Side-chain preferences of a nanobody against a Schleiferilactobacillus DUF3284 protein

The site on this DUF3284 domain-containing protein from Schleiferilactobacillus mixes aromatic, aliphatic and methionine side chains with charged and polar ones, spread over helices, strands and loops. A binder must cover nonpolar surface without stripping water from polar groups that then find no partner. Here a 116-residue nanobody (VHH) is varied against that site. All structures and binding outcomes are computed rather than measured.

Target sequence: MEIKETLNVPVKYLWHNILKSVLYDARKETGKPLTETQLTGLKYTKTFSNHQQATLQILTVEPEQEYAYTTTTARNAYTVRYVLTPAGDGKTTVVYTEKIDSKGGLQKANDFITSILLGWQRKRGFKKMLKQMEETYQQA

Starting nanobody: QLQLVESGGGLVQAGGSMRLSCAASGTLYQFAMGWHRQAPGKQRELVAKILPFETSYDDSVKGRFTISRDNTKNTVYLQMNSLKVEDTAVYYCAAQLHFLPGFGYWGQGTQVTVSS

Structure prediction before any mutation:
């Protein structure tokens, strides 16, 4: 799945929101006082709904440009990527991609995604989240 | 930061009903919200999850529990009906962080005790 949106926010603002979430989770789950430069390649285990466990690995943290991670089990790998591009006039284009690789077929891949992320309507929910972030910036 | 505060827990007899509330310090529109519970000696488990366009429930509570959201009050609810002794646990409200898998913001928890 791919989502492309242009938001009326500077790239630095969008990046700050991404980085804040990534650092919060990494620090909480590892117990370490991690900084931005220590994130790429970082691996840690998360426990999800119904006691499912998966390994989260941060693949890419390129400031104001790209954030990517993968979440893996023995049967599934779920990769998410955010690419940020300044679009002029204080705007930012974000390209969100997700890819799932599953040995259990399409239904088990969808069950895995549902257990760790938003459900089958996540495209609309994700766009709504981006719009709210834009509105929060513009009210400041 | 988003802060979550649970309330509404307490003692209830089996077969009874109880409504839990989760008040947020900010807007909830952009989060997936969930209720988890942890019984003594057990692992914390997801009970119910609400997304902008979807709800889901653990099989053990389907038909008995309902998760809902009041956006004007920034509050998420868990209506629990037909309660069983097995529902006894600390119930936690949680919010799923954007940009990450899984829940990243948690409340302090509220005790629910179901007596026979």
């Amino acid at each position: 799945m791919e989502i492309k949106e242009t938001l009326n926010v500077p790239v630095k603002y969008l990046w700050h929101n991404i980085l804040k979430s990534v650092l919060y989770d990494a620090r909480k789950e590892t117990g370490k006082p991690l900084t931005e430069t220590q994130l790429t390649g970082l691996k840690y285990t998360k426990t999800f709904s119904n006691h499912q466990q998966a390994t989260l690995q941060i693949l890419t943290v390129e400031p104001e440009q790209e954030y990517a991670y993968t979440t893996t089990t023995a049967r599934n790998a779920y990769t998410v990527r955010y690419v940020l591009t300044p679009a002029g006039d204080g705007k930012t284009t974000v390209v969100y991609t997700e890819k799932i690789d599953s040995k259990g077929g399409l239904q088990k891949a969808n069950d895995f995604i549902t257990s760790i992320l938003l459900g089958w309507q996540r495209k609309r929910g994700f766009k709504k989240m981006l719009k709210q972030m834009e509105e929060t910036y513009q009210q400041a | 930061q988003l802060q979550l505060v649970e309330s509404g827990g307490g003692l209830v007899q089996a077969g009874g009903s109880m409504r839990l509330s989760c008040a947020a310090s900010g807007t909830l529109y952009q989060f997936a919200m969930g209720w988890h519970r942890q019984a003594p000696g057990k692992q914390r488990e997801l009970v119910a999850k609400i997304l902008p366009f979807e709800t889901s429930y653990d099989d053990s509570v389907k038909g008995r529990f309902t998760i809902s959201r009041d956006n004007t009050k920034n509050t998420v609810y868990l209506q629990m009906n037909s309660l069983k002794v097995e529902d006894t646990a600390v119930y936690y409200c949680a919010a799923q962080l954007h940009f990450l898998p899984g829940f990243g913001y948690w409340g302090q928890g509220t005790q629910v005790t179901v007596s026979s």

Numbering is sequential along each chain and follows no antibody scheme. Each mutant is built on and compared with the reference, the best design so far, which is initially the starting nanobody. All mutations are in the binder.

(1) For G104→K, the prediction is that binding deteriorates. In the reference, this CDR3 glycine only grazes target Y24 and K28, and with lysine the binder cannot be placed reliably. A long cationic side chain may be unwelcome beside target K28, or the loop may need the backbone freedom of glycine.

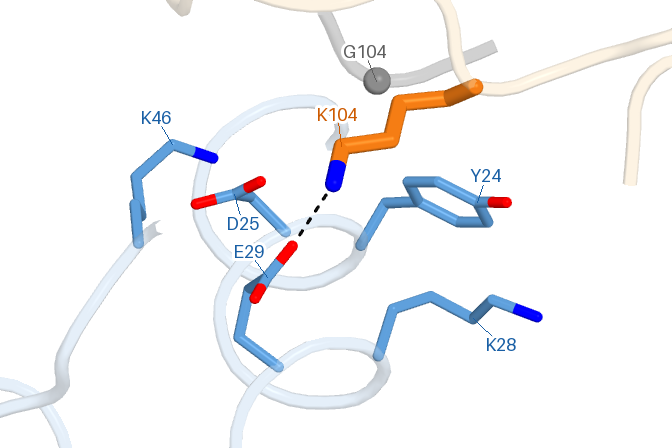
G104→K near target Y24, D25 and K28, with the old side chain in gray, the new one in orange and target residues in blue. The close-ups each come from a single predicted structure, whose polar contacts are dashed; a bond that most other predictions lack is treated as absent in the text.

(2) If we introduce F99→L, we expect looser binding. Binder F99, in CDR3, lies against target N17, I18, Y82, M129 and M133, while its backbone hydrogen-bonds to target Y67. The mutant has no well-defined bound position. Leucine is also hydrophobic, so this largely nonpolar patch seems to need the size or flat face of the ring.

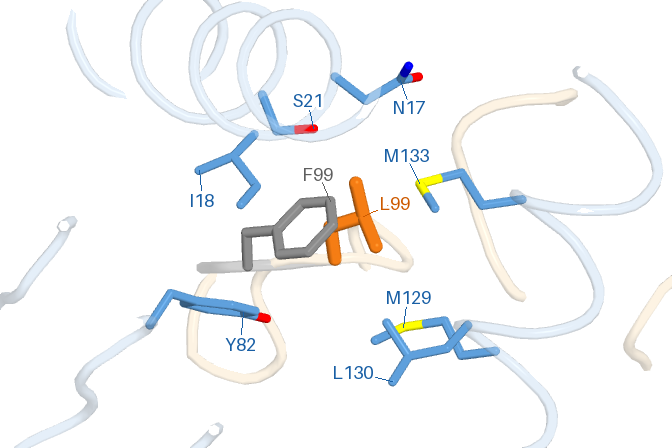
F99→L among target N17, I18, Y82, M129 and M133.

(3) Carrying F99→R, the binder is impaired in predicted binding relative to the reference. No dependable model shows what replaces the phenylalanine contacts. Arginine has ample size, but burying its charge among target I18, M129 and M133 would probably be costly.

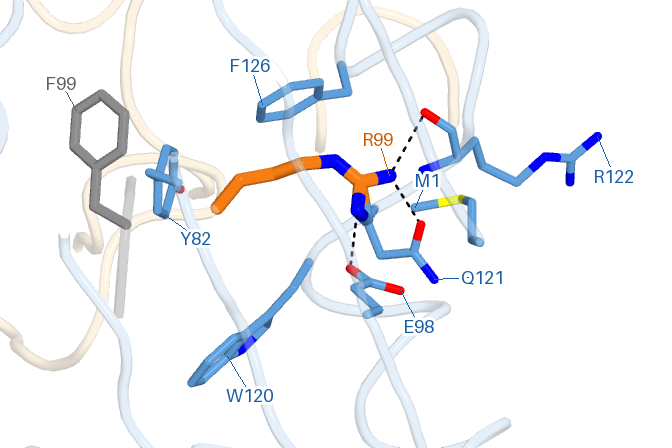
F99→R with target Y82, E98, W120, R122 and F126.

(4) With L100→D, modelled binding deteriorates. The CDR3 leucine rests on target S21, V22 and D25 along a helix, whereas the mutant's placement is uncertain. Aspartate offers less nonpolar surface and would bring a negative charge near target D25, either of which could explain the loss.

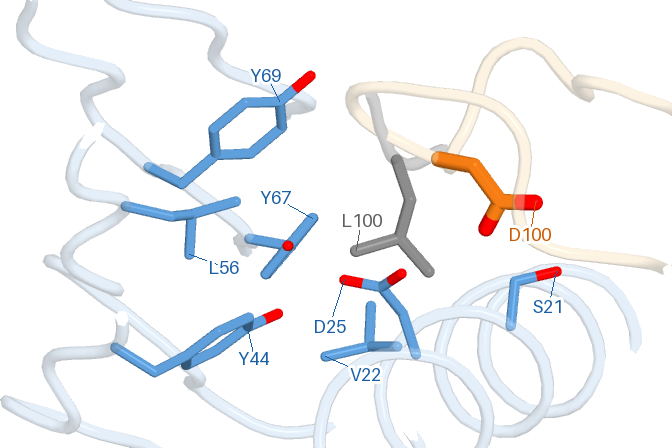
L100→D beside target S21, V22 and D25.

(5) If we introduce E54→R, predicted binding stays about the same, and the mutation is not kept. The CDR2 glutamate only brushes target W120 and Q121. Arginine lies against target R122, while the backbone hydrogen bond between binder G102 and target I116 disappears. These changes may offset each other, or neither may matter much.

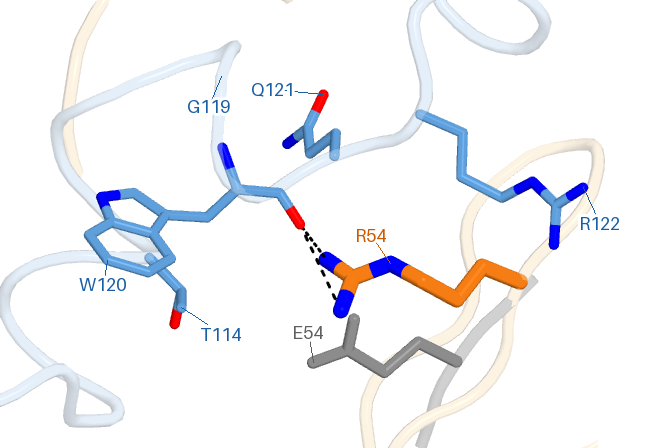
E54→R near target W120, Q121 and R122.

(6) Carrying F31→Y, the binder is improved in predicted binding and becomes the reference. The mutation adds a hydroxyl to a CDR1 ring. Neither residue keeps a steady contact with the target in these models, so the contacts do not explain the gain.

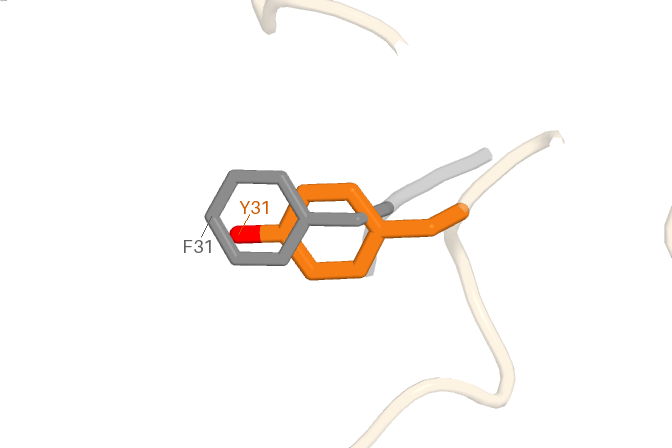
F31→Y, with no target residue close enough to be drawn.

(7) For Y29→I, the prediction is that binding deteriorates sharply. This CDR1 tyrosine leans on target K128, and the isoleucine mutant yields no trustworthy complex. An aromatic ring can lie along a lysine side chain, and the shorter, branched isoleucine may be unable to do the same.

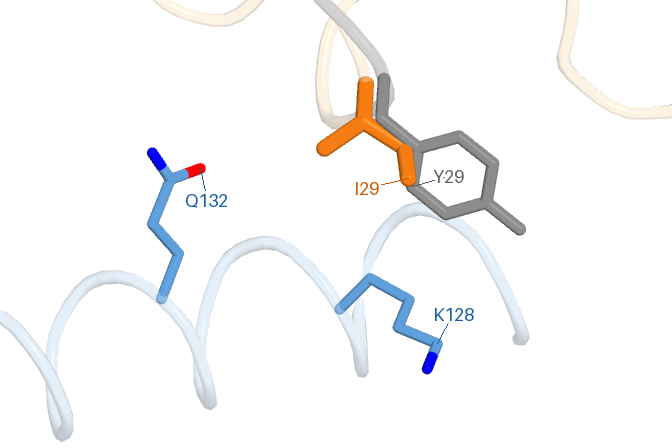
Y29→I laid onto the reference pose, with target K128 and Q132.

(8) If we introduce Q30→A + P101→V, we expect much looser binding. In the reference, Q30 in CDR1 touches target M129, and P101 in CDR3 sits against target F48, L56 and Y69. The double mutant cannot be positioned with confidence. Losing the proline ring could loosen CDR3, but the effects of the two mutations cannot be separated.

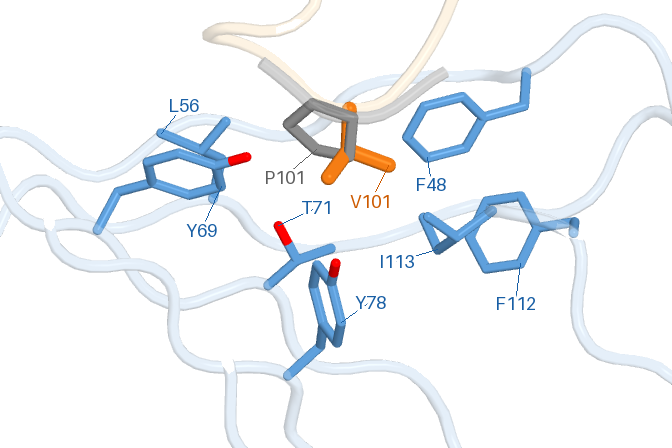
P101→V with target F48, L56, Y69 and T71.

(9) Carrying G102→I + Y105→W, the binder is severely impaired in predicted binding. Binder G102 makes glancing contact with target F48, and binder Y105 rests on target Y24. Both CDR3 mutations add bulk, so crowding is plausible, but the mutant's bound geometry is unresolved and neither can be blamed alone.

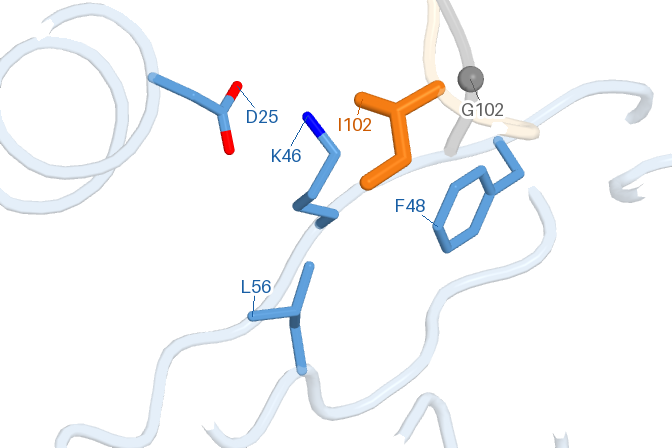
G102→I laid onto the reference pose, with target D25, K46, F48 and L56.

(10) With P101→A, modelled binding deteriorates greatly. Here the proline facing target F48, L56 and Y69 is changed by itself, and no reliable complex results. Alanine covers less of this hydrophobic patch and does not restrain the backbone as proline does, and both differences may contribute.

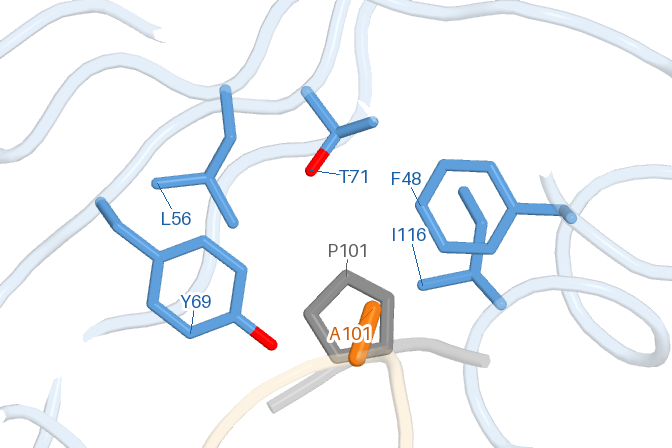
P101→A facing target F48, L56 and Y69.

(11) If we introduce Y29→Q + F99→Y, we expect far looser binding. In the reference, binder Y29 meets target K128, and binder F99 meets target I18, Y82, M129 and N17. Where the mutant sits is unclear. One mutation removes an aromatic ring and the other adds a hydroxyl in mostly nonpolar surroundings, so either or both could be responsible.

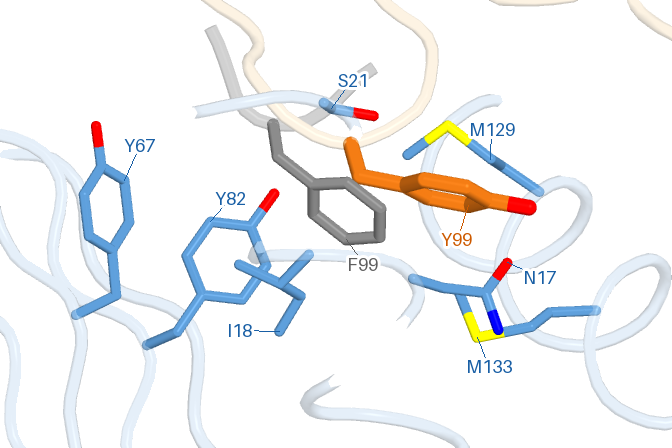
F99→Y among target N17, I18, Y67, Y82 and M129.

(12) Carrying P101→L, the binder is strongly impaired in predicted binding. Leucine could offer target F48, L56 and Y69 plenty of nonpolar surface, yet no convincing bound arrangement emerges. Taken with the alanine mutant, this suggests that the shape or backbone restraint of proline matters more than hydrophobicity alone.

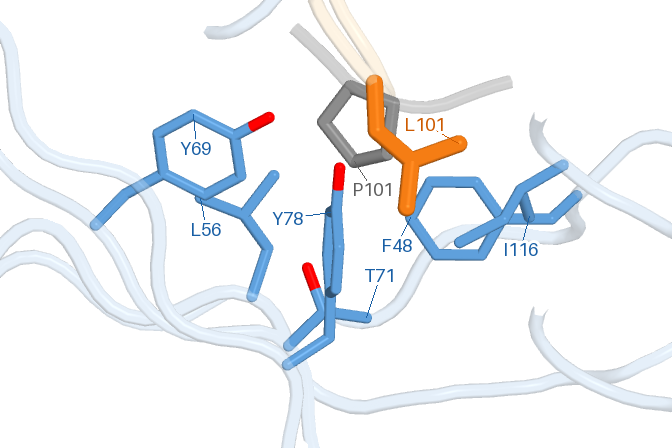
P101→L with target F48, L56, Y69 and Y78.

(13) For Q30→I, the prediction is that binding improves greatly, and this mutant becomes the reference. Glutamine touches target M129, whereas isoleucine has no persistent target contact. The gains appear elsewhere: binder L2 meets target Y24, binder L28 lies against target K20, and the backbone of binder T27 hydrogen-bonds to that lysine. Binder L97 loses its contact with target D25. Isoleucine may act indirectly, favoring a CDR1 conformation that brings its neighbors onto the target helix.

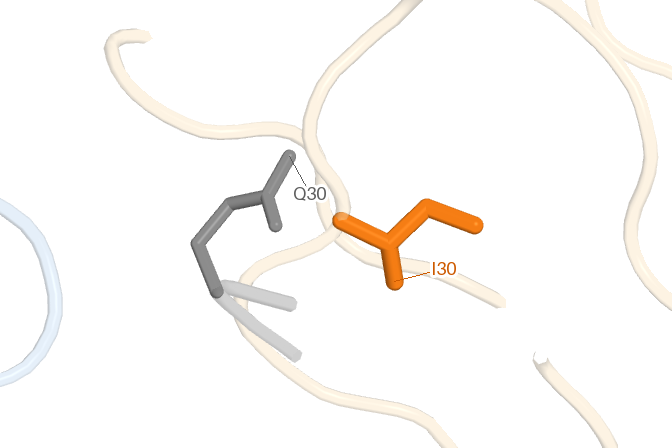
Q30→I with the old binder laid onto the new pose and no target residue close enough to be drawn.

(14) If we introduce Y29→I into this reference, we expect much looser binding. The tyrosine now hydrogen-bonds to target Y13 and lies against target N17 and M133, of which isoleucine keeps only M133. The binder shifts, and its H98 reaches target F126, but its T27, P52 and L97 lose their respective interactions with target K20, K128 and Y24. The same mutation fares poorly in both backgrounds, which suggests a need for the reach of the tyrosine ring and here perhaps its hydroxyl.

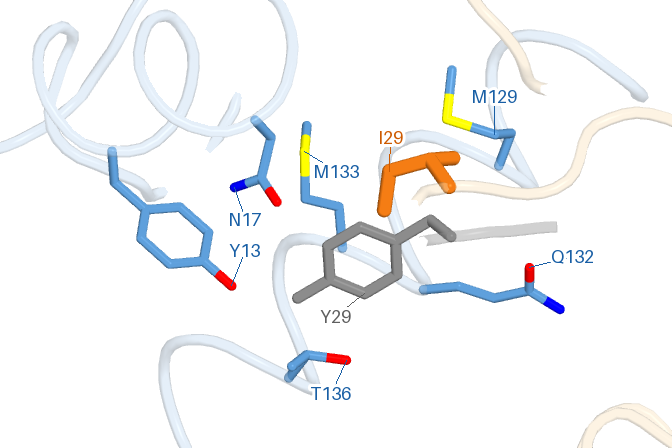
Y29→I with target Y13, N17, M133 and T136.

(15) Carrying F103→S, the binder is severely impaired in predicted binding. This CDR3 phenylalanine rests on target L118, and the serine mutant cannot be placed with any certainty. A small polar side chain probably fails to supply the nonpolar bulk that supports this part of the loop.

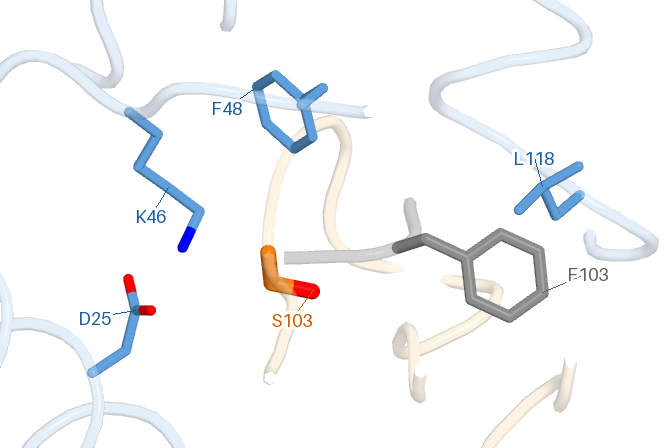
F103→S laid onto the reference pose, with target F48 and L118.

(16) With Y31→R + F103→L, modelled binding improves, and both mutations pass into the reference. Binder Y31 by now contacts target W120, G125 and M129, while arginine lies against target L118 and M129, perhaps through its aliphatic stem. At binder position 103, contact with target L118 gives way to backbone hydrogen bonding with target S49. Binder H36 and P101 gain target N50 and K46, respectively, and binder F99 loses target M129. Leucine may preserve nonpolar bulk while letting the backbone approach the target loop, but neither mutation can be credited alone.

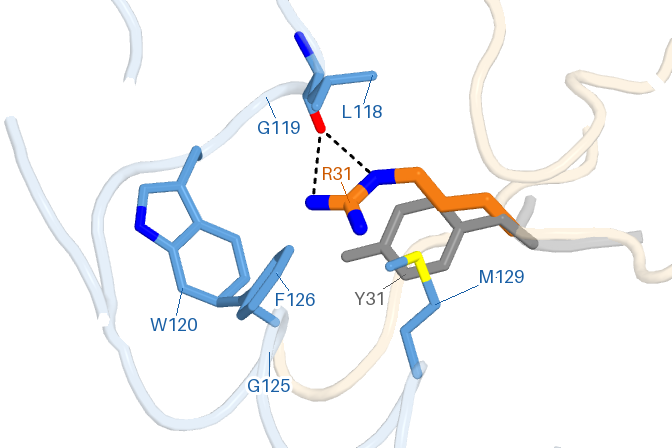
Y31→R with target L118, W120, G125 and M129.

(17) If we introduce G102→L, we expect looser binding. Glycine only skims target F48, S115 and I116, whereas leucine presses against target K46, F48 and I113. Neighboring CDR3 residues also gain contacts, but binder Y29, H36 and R44 lose theirs with target T136, N50 and H51, respectively. The added bulk seems to improve local packing at the expense of the wider fit.

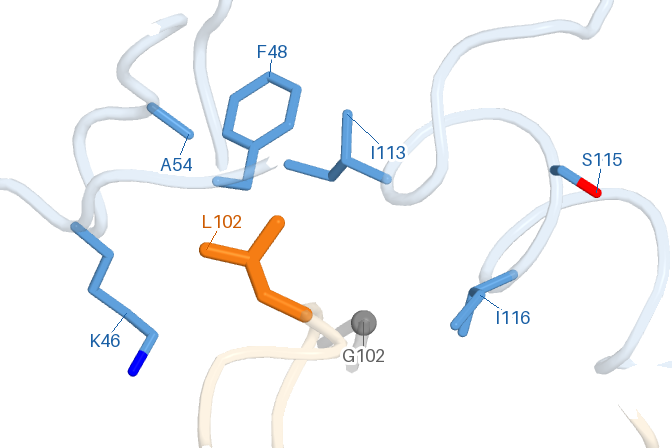
G102→L among target K46, F48, I113 and I116.

(18) Carrying P101→W, the binder is greatly impaired in predicted binding. Proline sits against target K46, F48, L56 and Y69. Tryptophan keeps only Y69, to which its backbone also hydrogen-bonds, and reaches target T71, Y78 and I116. The binder shifts, and despite some new contacts, its Y29 loses the hydrogen bond to target Y13 and the contact with target T136, while its H36 leaves target N50. The large indole apparently cannot fit without displacing the binder.

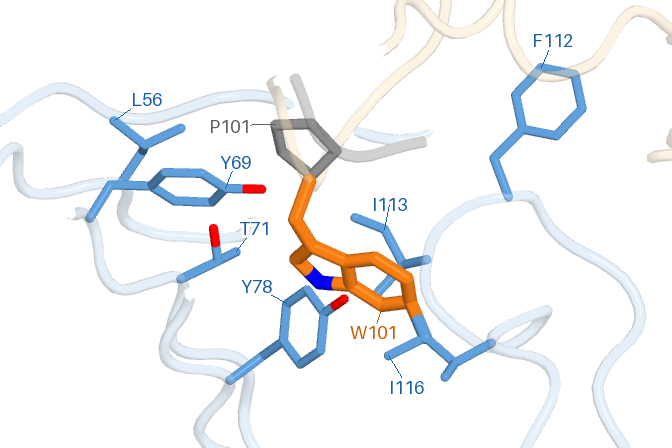
P101→W with target L56, Y69, T71, Y78 and I116.

The best design overall is mutant 16, which differs from the start by Q30→I + F31→R + F103→L. It is predicted to bind far better than the starting nanobody, and its interface is modelled with confidence.

Final nanobody: QLQLVESGGGLVQAGGSMRLSCAASGTLYIRAMGWHRQAPGKQRELVAKILPFETSYDDSVKGRFTISRDNTKNTVYLQMNSLKVEDTAVYYCAAQLHFLPGLGYWGQGTQVTVSS

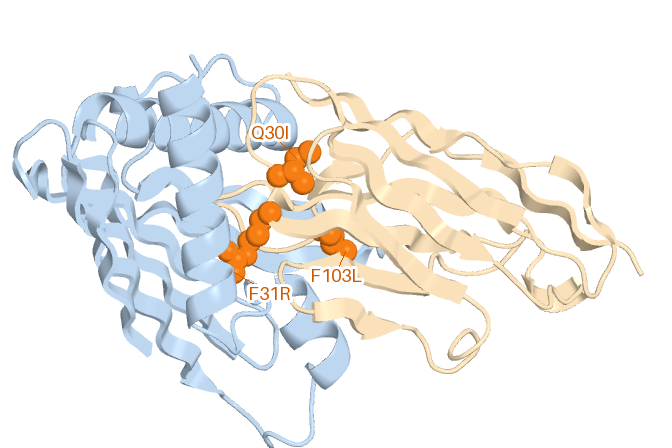
The whole final complex, with the target in pale blue, the binder in pale orange and the side chains that differ from the start as orange spheres.

For this target, the predictions favor a CDR3 that presents nonpolar side chains of particular shapes. These are phenylalanine at binder position 99 against target I18, Y82 and M133, leucine at 100 along the helix bearing target S21 and D25, and proline at 101 against target F48, L56 and Y69. Glycine is preferred to the larger residues tried at binder positions 102 and 104. Position 103 appears to need a hydrophobic side chain, and the best combination tried is leucine there, its backbone bonded to target S49, with arginine at binder position 31.

In CDR1, the predictions favor tyrosine at 29, which reaches target Y13, and isoleucine at 30, whose benefit seems indirect. They argue against charge at binder positions 99 and 100, aliphatic replacements for the rings at 29 and 99, serine at 103, and smaller or larger substitutes for the proline at 101. Extra bulk in CDR3 is also disfavored when its local contacts come at the cost of those made by CDR1 and the framework.